Researcher: The starting design is a 92-residue minibinder against a MobA-like NTP transferase domain-containing protein from Shouchella.

Target: MNIAGLVLAGGKSSRYGSQKLFADYQGLPLVMRSFIALEQAGIDNVYAVTNSALAPAFTKIGVSVICDTTPYEGPLIALQHAIEKGSAIGHEWFQVLAGDLPYVHSAMIKQLVDEARSTPSVDIVLPISGTRAQPLHALYHRRCLHYFPKLGQEEKRMRALYQIATAKHVSFSADEPAFMNINFQSDWKE

Starting design: MSKGEKERMEEIRKLFIKEVKERIEDDEKWAQARADFVEDGKGSGPSQEELEEDAESLHENFVGFLKRMVELAEEHPELIMGAMRNFDKKRR

Backbone model:
Amino acid sequence: MNIAGLVLAGGKSSRYGSQKLFADYQGLPLVMRSFIALEQAGIDNVYAVTNSALAPAFTKIGVSVICDTTPYEGPLIALQHAIEKGSAIGHEWFQVLAGDLPYVHSAMIKQLVDEARSTPSVDIVLPISGTRAQPLHALYHRRCLHYFPKLGQEEKRMRALYQIATAKHVSFSADEPAFMNINFQSDWKE
Amino acid sequence: MSKGEKERMEEIRKLFIKEVKERIEDDEKWAQARADFVEDGKGSGPSQEELEEDAESLHENFVGFLKRMVELAEEHPELIMGAMRNFDKKRR
């Protein structure tokens, strides 16, 4: 399988989170945990999906980038552009991770990759923790590019994509730590 | 690691530290990156002033990240060996 890792590390959706993404968490900058998890899962081609303010600095430290010049359009548009650029390079599958996952681990990634190998015709391998879909931790095939034109021009919801694509669900417990991010928990659970 | 691999990693570590420190201090490249961010965000909702504030905040947070990476390369390089290897690959 030709897989690229995509770490969401920029744009407006990460403005509040940039203080957290780049701050030290238990001895390591938080964003580095996602890069490490992808590497430990055997994914060698990893990109930061980021903005113009950060892209040159990521490049300087040896992190390949996909620069999203539309930083206020949200994760669906960022994903579309990242898959377009990654596909033009020659990648077929895209393992997405948020950059603010303190407990992310390679075993979860390997499980999704194994499912894609066993069912190669699916467009998305979608983690479900309890009843919650985790589209910002899912594995996407480049065939997903066929669905973006079918979404409305103003569509911003990840759900719109995975409801019309062919998705294989992979179940995890509702409290699986790998899917917890600091911003989502602090902003939404209260 | 073999003796040759340890010597190679030490060379990579020193170069990583040097080049990341240089990037931290490259005021012209930071200014251009902030200007590019502001230009990219025009017409997307935020005012010019809001875009400039966002660009500065992103810059400051990322400088902190680069400084931490330098500290790790100096004191606990084992925690970022993957990053240093990727740095070396991209230089070649």

How does it sit?

Modeller: Binder helix 3 lays L58, F62, F65 and M69 across a hydrophobic surface that includes target F22, M32, L54 and F58. Helix 2 and the following loop cover target A53, P71 and Y72, while helices 1 and 4 meet the stretch from target K60 to S64. All structures and effects here are computed, with no confirmation by experiment.

Each mutant is compared with the parent sequence, the best design so far, and a mutation carries forward only if predicted binding improves.

Researcher: What does R23M do in helix 1?

Modeller: Computed binding goes up. Arginine rests against target K60, and methionine keeps that contact while also reaching target A57. It probably helps to replace a positive charge beside a lysine with a flexible, nonpolar chain. R23M joins the parent sequence.

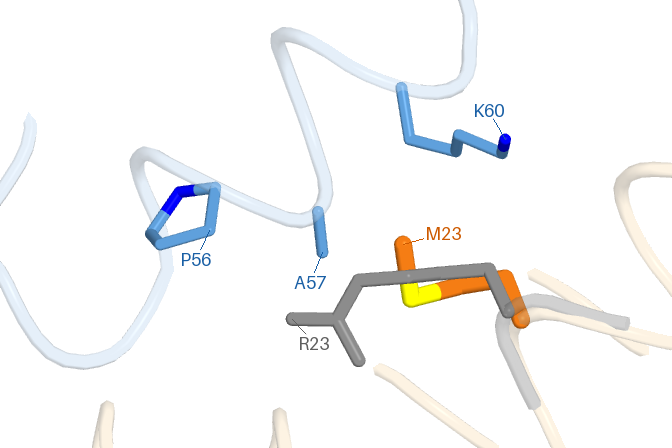
R23M beside target P56, A57 and K60, with the old side chain gray, the new one orange and target residues blue. In every panel, a dashed line is a polar contact in that particular model; the discussion ignores those that don't recur across predictions.

Researcher: And R68G, in helix 3?

Modeller: Predicted affinity decreases sharply. Arginine forms a salt bridge with target D24, hydrogen-bonds to the backbone of target G27 and lies against target P29. Glycine only grazes the surface, and the binder shifts. Losing those polar anchors likely matters, and glycine may also loosen the helix.

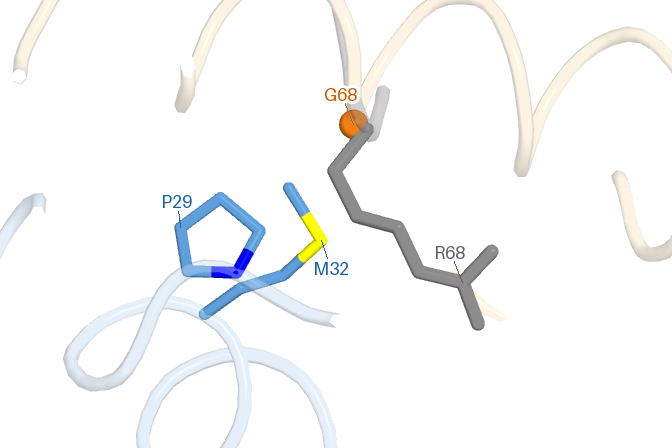
R68G with target P29 and M32, the two binders superimposed.

Researcher: What about A33L in helix 2?

Modeller: It is predicted to be strongly deleterious. Alanine sits against target A53 and P56, whereas leucine meets A53 and L54. Binder W30 loses its contact with target A57, and binder F37 its backbone hydrogen bond to target S52, suggesting that the extra bulk displaces its neighbours.

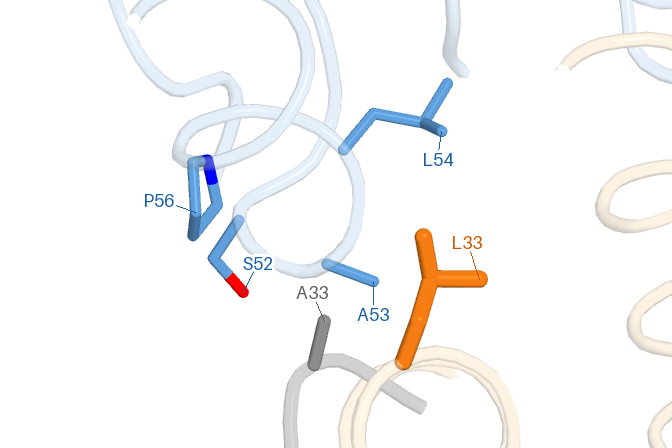
A33L near target S52, A53, L54 and P56.

Researcher: One turn along, how does F37L fare?

Modeller: Computed binding goes down steeply. Phenylalanine spans target S13, N51, A53, P71 and Y72, but leucine retains only N51 and A53. Hydrophobicity alone seems insufficient without the ring's broad, flat face.

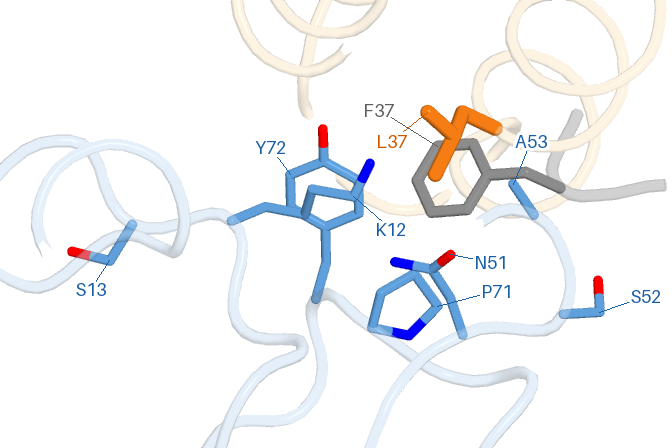
F37L among target S13, N51, A53, P71 and Y72.

Researcher: What happens with L58M in helix 3?

Modeller: It is predicted to be neutral. Methionine keeps leucine's contacts with target A53 and L54 and adds N51, to no evident benefit. Either nonpolar chain appears to suit this patch, and the parent sequence keeps leucine.

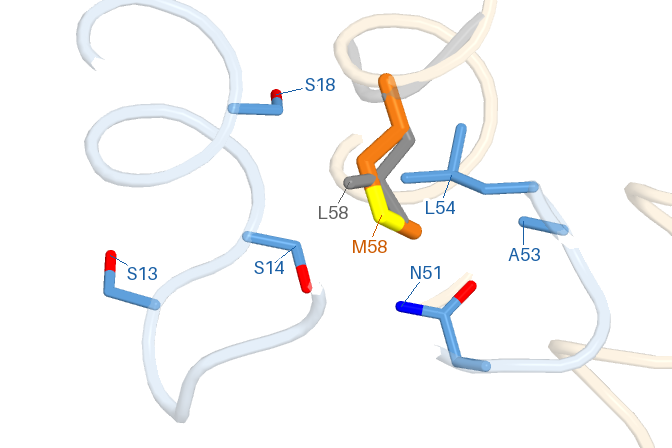
L58M beside target N51, A53 and L54.

Researcher: Back in helix 2, what about F37V?

Modeller: The predicted effect is strongly negative. In place of the ring's wide coverage, valine just brushes target A53, and binder W30, A33 and D40 lose contacts too. A short, branched side chain probably cannot reach across to the target's loops.

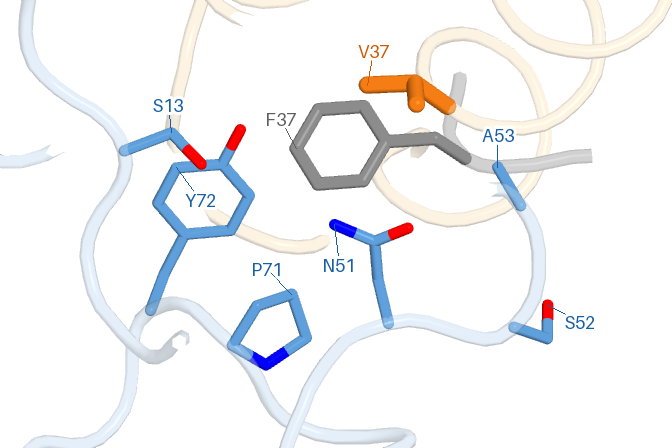
F37V with target N51, A53, P71 and Y72.

Researcher: How does S57W in helix 3 compare?

Modeller: Predicted affinity is essentially unchanged. Serine scarcely reaches target R15 and S18, while tryptophan lies against S14, R15 and Y16. However, binder F37 and D54 lose packing against target S13, and binder N61 loses its hydrogen bond to target S18. The gains and losses may cancel, and serine stays.

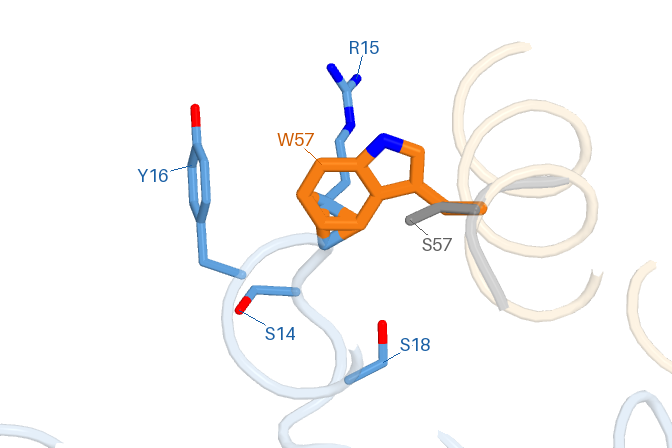
S57W near target S14, R15, Y16 and S18.

Researcher: And D40W, in helix 2?

Modeller: It is predicted to diminish binding. Aspartate hydrogen-bonds to target S52 and touches target T69. Tryptophan instead meets target N51 and P71 and bonds to the backbone of target D68. These contacts apparently do not repay the loss of the old ones, especially as binder F37 also gives up its hold on target S52 and P71.

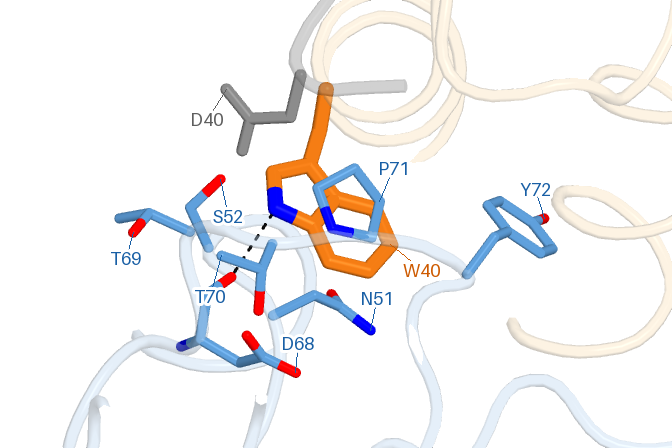
D40W among target N51, S52, D68, T69 and P71.

Researcher: What does D40S do there?

Modeller: Computed binding goes down a long way. Serine touches target P71 but makes neither of aspartate's contacts, and binder F37 again loses part of its grip. Although serine can form hydrogen bonds, it may be too short to reach target S52.

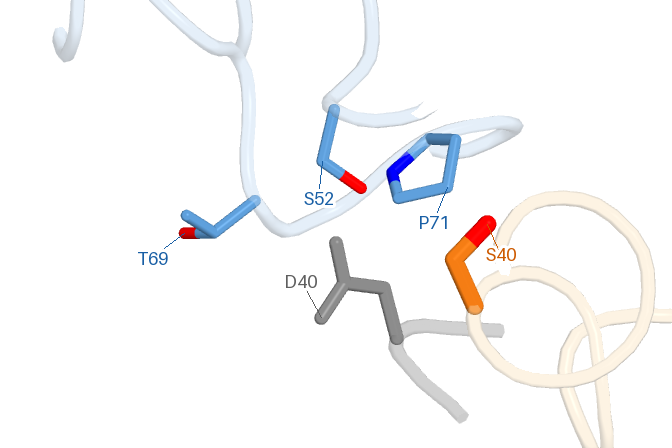
D40S beside target S52, T69 and P71.

Researcher: What is the effect of F37D?

Modeller: It is predicted to be highly deleterious. The mutant has no reliable placement on the target, so its contacts cannot be read. Plausibly, a small charged group is costly to bury where the ring lies against target A53, P71 and Y72.

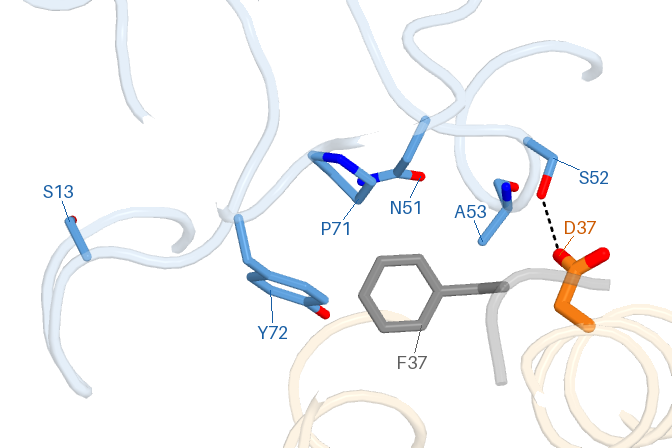
F37D with target N51, A53, P71 and Y72.

Researcher: And D54H in helix 3?

Modeller: Predicted affinity decreases greatly. In the parent sequence, aspartate hydrogen-bonds to target S13 and Y72. Histidine finds no lasting partner, the binder moves, and its F37 parts from target S13, P71 and Y72. The carboxylate may hold two target loops in place around that ring.

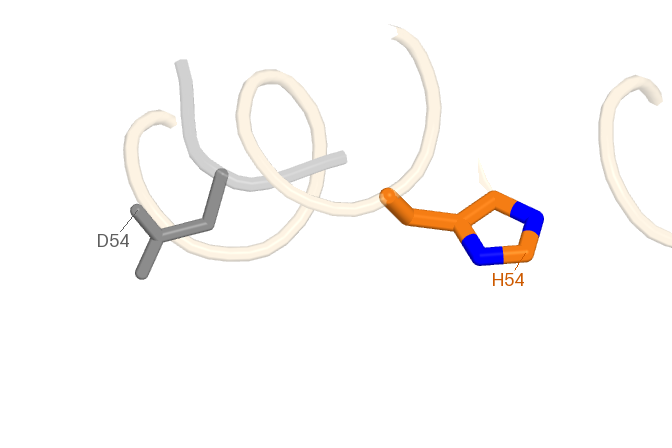
D54H, with the two binders superimposed.

Researcher: Further along that helix, what about F65L?

Modeller: The predicted effect is large and negative. Phenylalanine nestles among target F22, P29, V31 and M32. With leucine, the binder's position is too uncertain to assign contacts, though a smaller side chain could leave this hydrophobic patch underfilled.

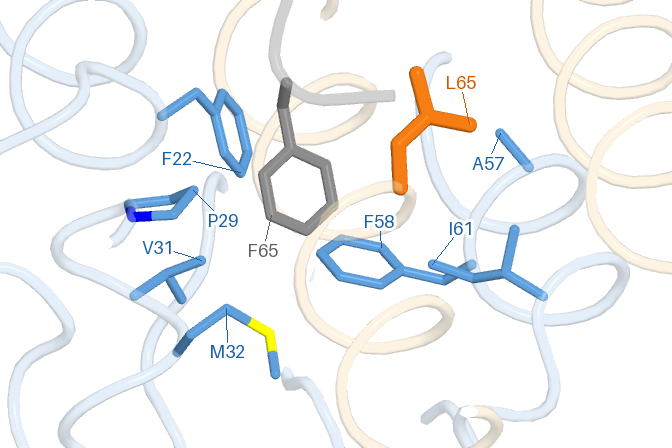
F65L overlaid on the parent structure, with target F22, P29, V31 and M32.

Researcher: How does F37Q fare?

Modeller: It is predicted to diminish binding severely. Glutamine merely skims target A53, and binder D54 loses its hydrogen bond to target Y72. As with leucine, valine and aspartate, the missing aromatic surface is the likely cause.

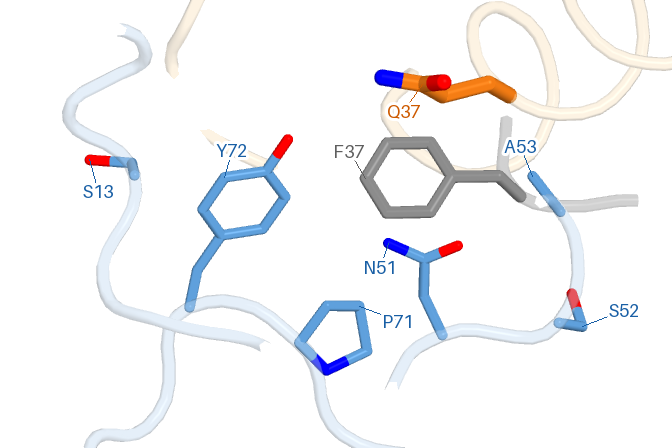
F37Q near target N51, A53, P71 and Y72.

Researcher: What happens with W30E in helix 2?

Modeller: Computed binding goes down sharply. Tryptophan rests on target A57, while the glutamate mutant yields no trustworthy arrangement of the complex. That contact alone hardly explains so large an effect; the ring might also support the binder's own fold.

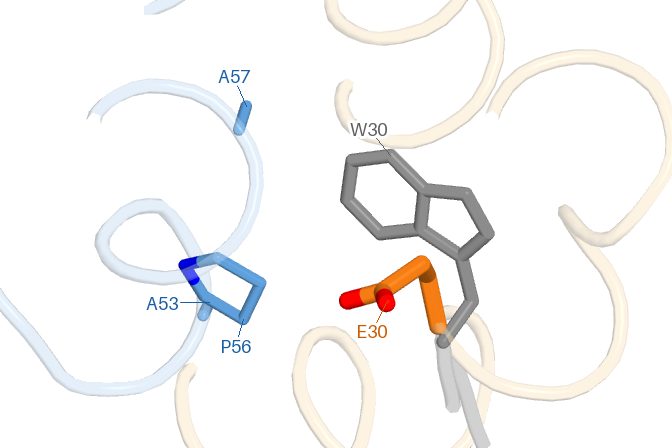
W30E beside target A53, P56 and A57.

Researcher: And D40V, in the same helix?

Modeller: Predicted affinity decreases steeply. Valine still touches target T69 but cannot hydrogen-bond to target S52 through its side chain, and binder L58 comes away from target A53 and L54. Tryptophan and serine also lack that bond, which points to it as aspartate's main contribution.

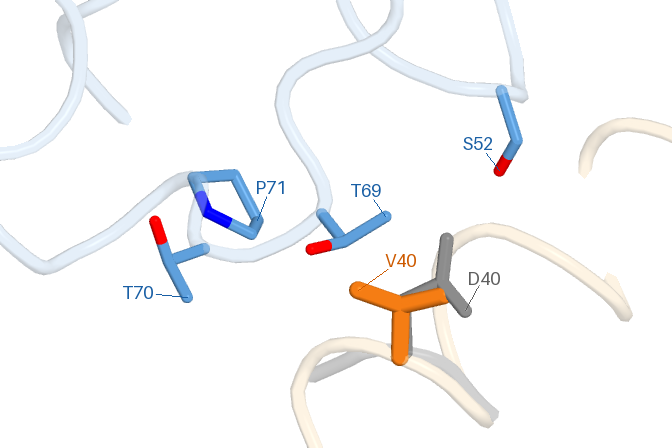
D40V with target S52, T69, T70 and P71.

Researcher: What does N61D do in helix 3?

Modeller: It is predicted to boost binding. Like asparagine, aspartate hydrogen-bonds to target S18 and lies against target Q19, and it adds a hydrogen bond to that glutamine's backbone. A carboxylate accepts hydrogen bonds through both oxygens, which probably suits this pair of donors. N61D joins the parent sequence.

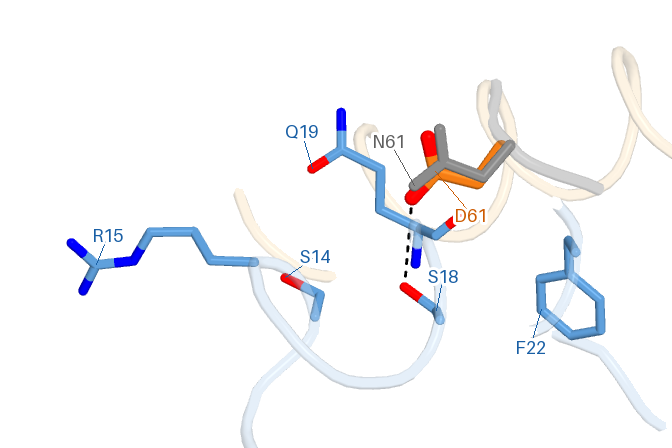
N61D near target R15, S18, Q19 and F22.

Researcher: Which design is best overall?

Modeller: R23M/N61D, whose predicted binding is far better than that of the starting design.

Final sequence: MSKGEKERMEEIRKLFIKEVKEMIEDDEKWAQARADFVEDGKGSGPSQEELEEDAESLHEDFVGFLKRMVELAEEHPELIMGAMRNFDKKRR

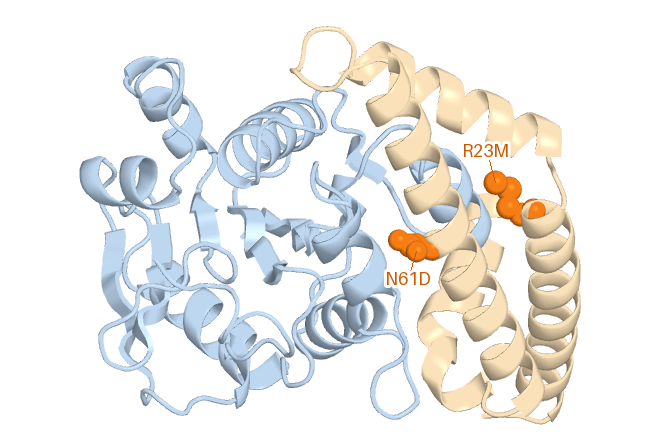
The final complex, with the target pale blue, the binder pale orange and the R23M/N61D side chains as orange spheres.

Researcher: So what does this target want from a binder?

Modeller: The predictions favor a hydrophobic centre edged with well-placed polar groups. On the binder, that means aromatic rings at F37, against target P71 and Y72, at F65, against target F22 and M32, and at W30, beside target A57. Binder F62 also lies in this centre, though no mutant tests it. Position 58 accepts leucine or methionine, and position 23 favors methionine over arginine near target K60.

Around the edge, they favor binder aspartates at 40, 54 and 61, hydrogen-bonding to target S52, Y72 and S18 with Q19, respectively, and an arginine at 68 paired with target D24.

They argue against replacing the rings with smaller or charged groups, removing those polar anchors, or crowding binder position 33, where alanine fits. Extra contact, as with tryptophan at binder 40 or 57, brings no predicted gain when existing hydrogen bonds are lost along the way.